The target is an SRPBCC family protein from Deinococcus: MNGRFGPLDGGYALAAAWTGQEFQGRIGSFLNGMDVRIGATPTGLTGRVGGVSFGFDVEAEVAGTRMQGRLGSYLDGTDFVLEFTPEGAAGRIGGVLDGQDMTLQLYAGEVRGRLGGVTQGWDVRMDLGAVPFPLAALLAVCAHRVQTESQRAAQDARRQG

Our starting binder was a 90-residue miniprotein: MSEETIRKLEEVEKKREELLEELPEGEERERYEKLSERAVEILERIAESGDYASFMFLVSLFFIFYQSPEQLERFVKIAEEVLEEEEAKQ

The site on the target spanned strands (Trp18, Ala40, Leu45, Val62, Ala63, Phe84), a helical stretch (Phe133 to Leu135) and loops (Gly20, Gln21, Thr41 to Gly44, Gly64, Thr65, Thr85, Pro86, Pro132). The starting binder could not be placed on the target with confidence. Every structure and binding effect you will meet here was computed, not measured.

## Variant 1

Here was the call for Leu19→Ala/Phe63→Glu: predicted binding was up. The binder now had a defined position, with the backbone of Glu63, in its third helix, hydrogen-bonding to the target's Trp18. Ala19, in the first helix, made no lasting contact. We cannot divide the credit, and both changes were carried forward.

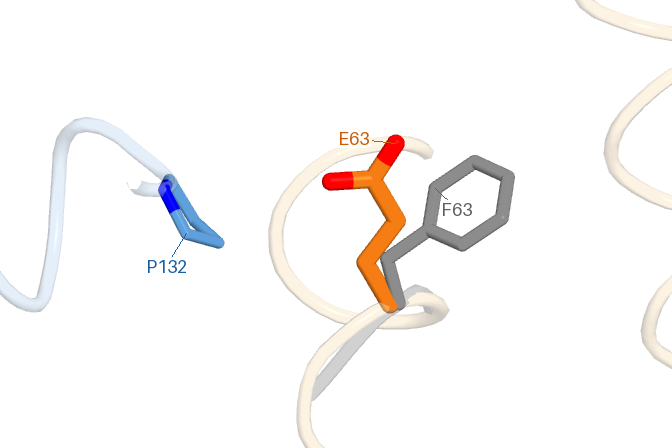
Phe63→Glu near the target's Pro132, with the old side chain gray, the new one orange and the target blue. Throughout, dashed lines are the polar contacts of just the one model drawn; the text follows the consensus of the predictions, so the two can differ.

## Variant 2

When the binder underwent Gln71→Ile, its complex was predicted to form far more readily. Gln71, in the fourth helix, had hydrogen-bonded to the backbone of the target's Ala40. Isoleucine instead rested against Ala40 and Thr41. Covering their carbon atoms was apparently worth more than an exposed hydrogen bond, for which water competes. This became the best design so far.

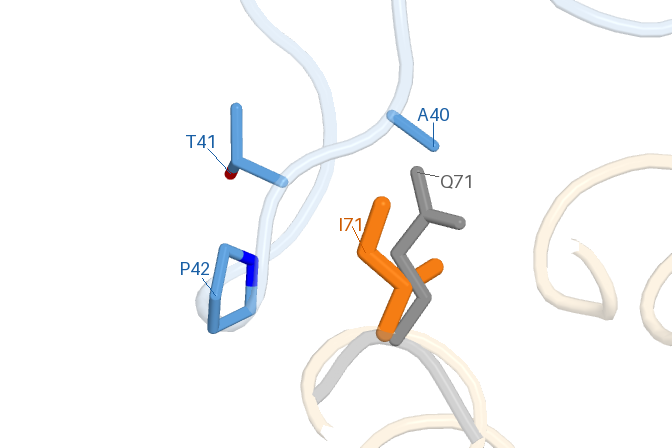
Gln71→Ile beside the target's Ala40, Thr41 and Pro42.

## Variant 3

In the Ile78→Met variant, the predicted interaction was greatly weakened. Ile78, also in the fourth helix, had lain against the target's Val62 and Gly64, while methionine reached only Val62. A flexible, unbranched chain may have fitted less snugly. We kept isoleucine.

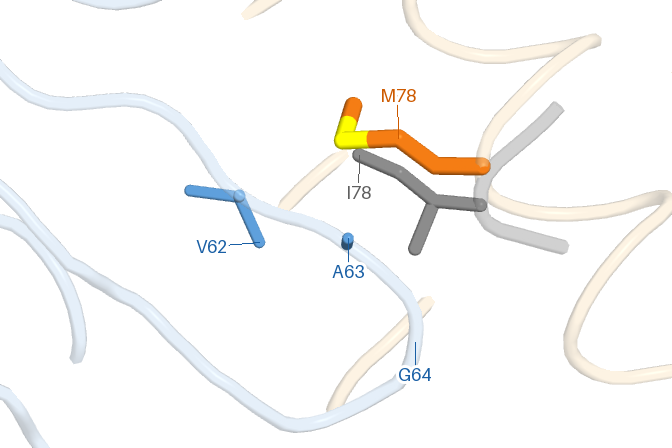
Ile78→Met beside the target's Val62, Ala63 and Gly64.

## Variant 4

For Gln67→Gly/Ile71→Ala, the call was that predicted binding fell sharply. Gln67, in a binder loop, had hydrogen-bonded to the backbone of the target's Gly20 and leaned on Gln21. Glycine lost that hold, and alanine lost Ile71's hold on the target's Ala40 and Thr41. Either loss could have mattered, and neither change was kept.

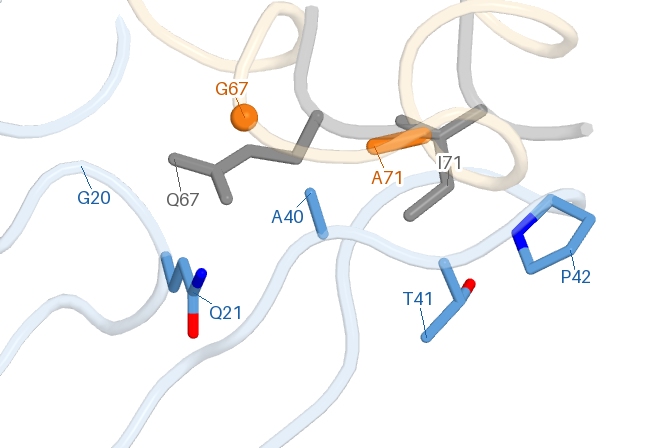
Gln67→Gly/Ile71→Ala with the target's Gly20, Gln21 and Ala40 to Pro42.

## Variant 5

With Phe65→Leu, the complex was expected to form about as readily. The ring, on the third helix, had covered the target's Ala40, Gly44 and Leu45, whereas leucine only grazed Ala40. The binder's Ile71 meanwhile picked up the target's Pro42, perhaps compensating. With no clear gain, phenylalanine stayed.

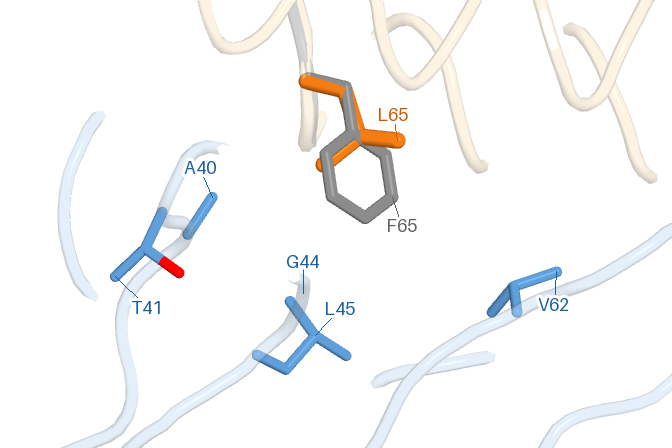
Phe65→Leu among the target's Ala40, Thr41, Gly44, Leu45 and Val62.

## Variant 6

In the Ile64→Met/Phe65→Val variant, the modelled interaction was much weakened, and no reliable placement remained. Ile64 had nestled among the target's Trp18, Pro132, Pro134 and Leu135. Reshaping that contact while shrinking its neighbour probably disrupted the third helix's hydrophobic face. Both changes were dropped.

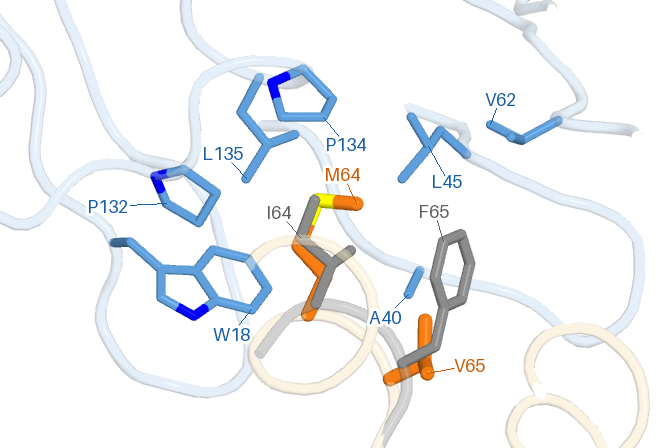
Ile64→Met/Phe65→Val with the target's Trp18, Ala40, Leu45, Val62, Pro132, Pro134 and Leu135.

## Variant 7

The call for Gln67→Ser/Ile71→Met was that predicted binding went far down. Serine, shorter than glutamine, lost the hydrogen bond and only brushed the target's Gly20 and Gln21. Methionine kept the target's Ala40 and Thr41 and added Pro42. The lost bond is a plausible cause, though methionine's flexibility may also have cost something. We kept neither.

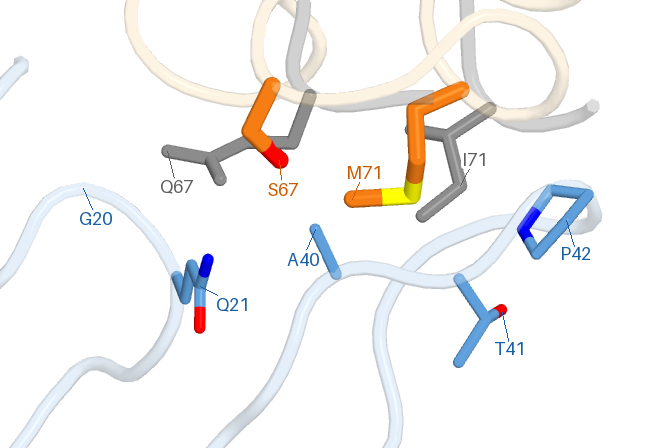
Gln67→Ser/Ile71→Met with the target's Gly20, Gln21 and Ala40 to Pro42.

## Variant 8

After Ile78→Leu/Glu81→Pro, the complex was predicted to form much less readily. Leucine kept the target's Val62 but traded Gly64 for Ala63. Proline lost Glu81's hydrogen bond to the Gly64 backbone, and the binder's Leu61 slipped off the target's Pro134. Lacking a backbone NH, proline may also have distorted the fourth helix. The pair was set aside.

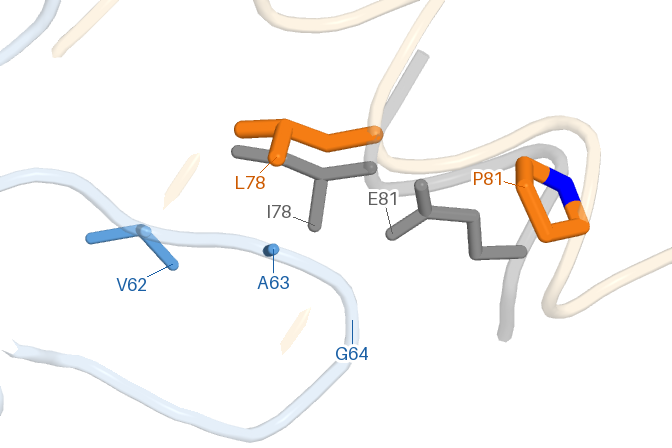
Ile78→Leu/Glu81→Pro beside the target's Val62, Ala63 and Gly64.

## Variant 9

In the Ile71→Val variant, the predicted interaction was essentially preserved. Valine met the same target residues, Ala40 and Thr41. Both side chains branch close to the backbone, so that compact shape seemed sufficient without isoleucine's extra carbon. Ile71 remained.

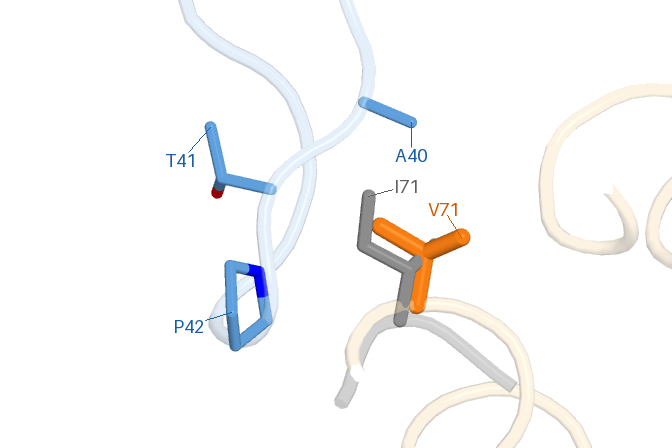
Ile71→Val beside the target's Ala40, Thr41 and Pro42.

## Variant 10

For Glu21→Lys/Arg74→Glu, the prediction was that binding went up. Position 21, in the first helix, had no persistent target contact before or after. Arg74, in the fourth, had hydrogen-bonded to the backbone of the target's Pro42 and touched Thr43. Glutamate gave up the bond and lay against both, while the binder's Phe57 gained the target's Val62. The shorter side chain may have let the helices settle, but neither charge reversal was tested alone. Both entered the best design so far.

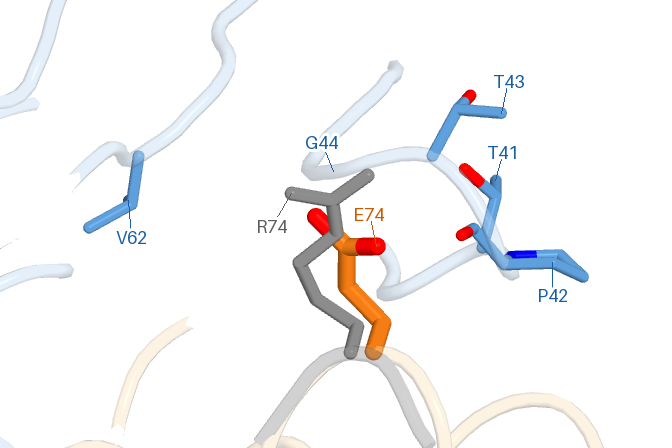
Arg74→Glu with the target's Thr41 to Gly44 and Val62.

## Variant 11

With Glu63→Asp/Glu81→Arg, the complex was expected to form far less readily. By now Glu63 also hydrogen-bonded to the target's Trp18 through its side chain and rested on Trp18 and Pro132. Aspartate, one carbon shorter, kept only the backbone bond. Arg81 lost the bond to the target's Gly64, and the binder's Gln67 left the target's Gln21. Reach probably mattered at 63, and a hydrogen-bond acceptor at 81. Both glutamates stayed.

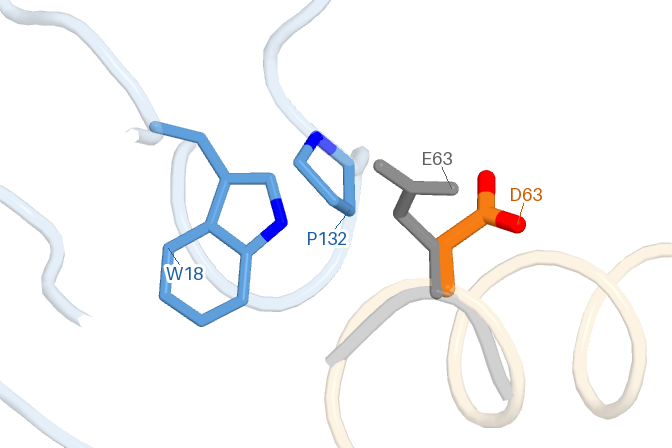
Glu63→Asp beside the target's Trp18 and Pro132.

## Variant 12

In the Ser60→Glu/Glu74→Phe variant, the computed interaction was greatly weakened. Glu60, in the third helix, kept serine's contact with the target's Pro134 and added a hydrogen bond to the Phe133 backbone. Phe74 extended from the target's Pro42 and Thr43 to Gly44. The binder's Ile71 gained Pro42, although its Phe57 lost the target's Val62. These contacts hardly explain so large a fall, and we kept neither change.

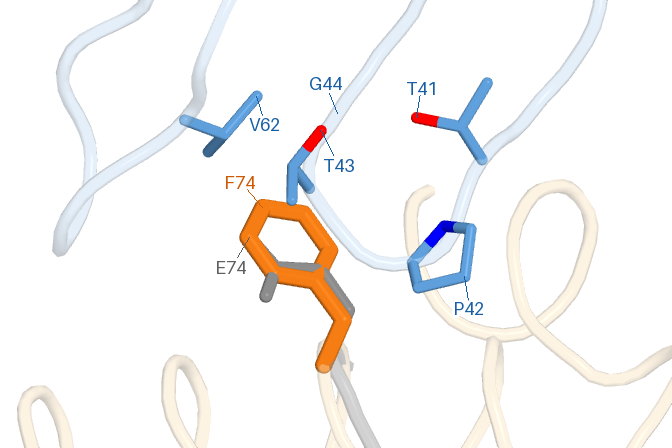
Glu74→Phe with the target's Thr41 to Gly44 and Val62.

## Variant 13

Here was the call for Leu61→Lys/Ile71→Leu: predicted binding was far down. The binder could no longer be placed reliably. Leu61, in the third helix, had rested on the target's Pro134, a nonpolar ring offering nothing to lysine's charge. Leucine at 71 also lacked isoleucine's early branch, so either change could be responsible. Both were discarded.

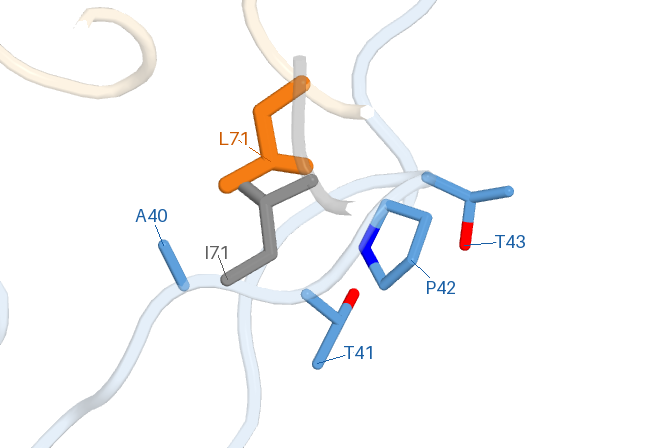
Ile71→Leu beside the target's Ala40 to Thr43.

## Variant 14

When the binder underwent Ile78→Asn, its complex was predicted to form less readily. Isoleucine had by then been touching just the target's Val62. Asparagine added Ala63 and Gly64, with a hydrogen bond to the Gly64 backbone. The binder's Leu61 gained Val62, while its Glu74 lost the target's Thr43. A polar amide probably suited Val62 poorly, and methionine's larger fall suggests that shape mattered too. Ile78 stayed.

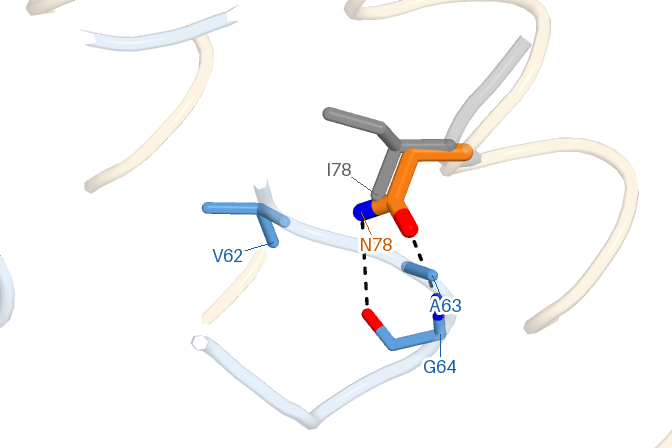
Ile78→Asn beside the target's Val62, Ala63 and Gly64.

## Variant 15

In the Phe65→Leu/Glu74→Lys variant, the predicted interaction was weakened. Leucine again gave up the ring's broad contact and only skimmed the target's Ala40. Lysine loosened glutamate's hold on the target's Pro42 and Thr43 and brushed Val62, which the binder's Leu61 also reached. Since Phe65→Leu alone had been neutral in an earlier design, lysine is the likelier cause. Neither change was kept.

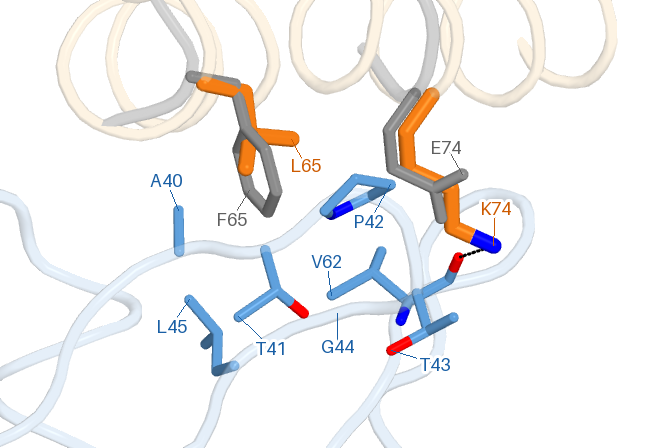
Phe65→Leu/Glu74→Lys with the target's Ala40 to Leu45 and Val62.

## Variant 16

For Ser60→Ile, the call was that predicted binding dropped steeply, leaving no dependable placement. Serine had sat against the target's Pro134, where a bulky, branched side chain probably had no room. That would also fit the fall in the variant carrying Glu60. Serine stayed.

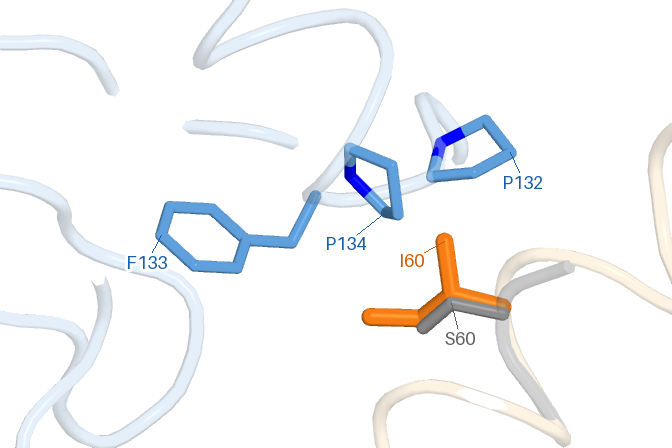
Ser60→Ile, laid onto the earlier design's pose, beside the target's Pro132, Phe133 and Pro134.

## What the target wants

The best design overall was variant 10, carrying Leu19→Ala/Glu21→Lys/Phe63→Glu/Gln71→Ile/Arg74→Glu. It was predicted to bind far better than the start, with a confidently modelled interface.

Its sequence was: MSEETIRKLEEVEKKREEALKELPEGEERERYEKLSERAVEILERIAESGDYASFMFLVSLFEIFYQSPEILEEFVKIAEEVLEEEEAKQ

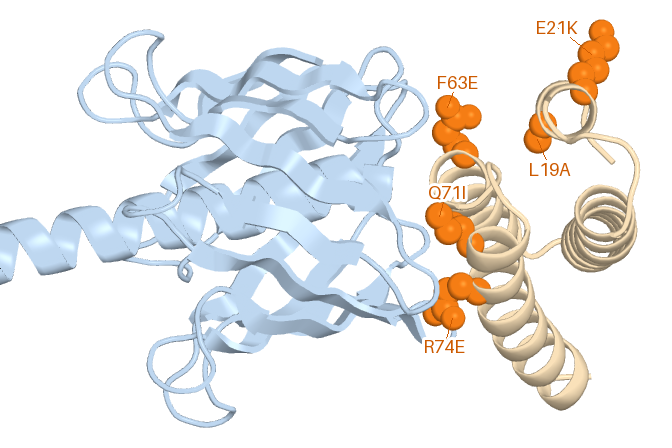
The whole final complex, with the target pale blue, the binder pale orange and the side chains that differ from the start as orange spheres.

The predictions favored a hydrophobic face on the binder's third helix. Leu61 and Ile64 met the target's Pro134 region, Phe57 spanned its Val62, Thr65, Phe84 and Pro134, and Phe65 covered its Ala40, Gly44 and Leu45, though leucine was tolerated at 65. On the fourth helix, they favored compact, branched side chains: isoleucine or valine at 71 against the target's Ala40 and Thr41, and isoleucine at 78 against its Val62.

Around that core, they favored a small residue at 60 and polar side chains with enough reach: Glu63 to the target's Trp18, Gln67 to its Gly20, Glu74 along its Pro42 and Thr43, and Glu81 to its Gly64. Support for these four came only from combined changes.

The predictions argued against bulk at 60, methionine or asparagine at 78 and, less certainly, shortening 63 or 67, positive charge at 61, 74 or 81, and proline at 81. On this target, a close-fitting shape seemed to count for more than an added hydrogen bond.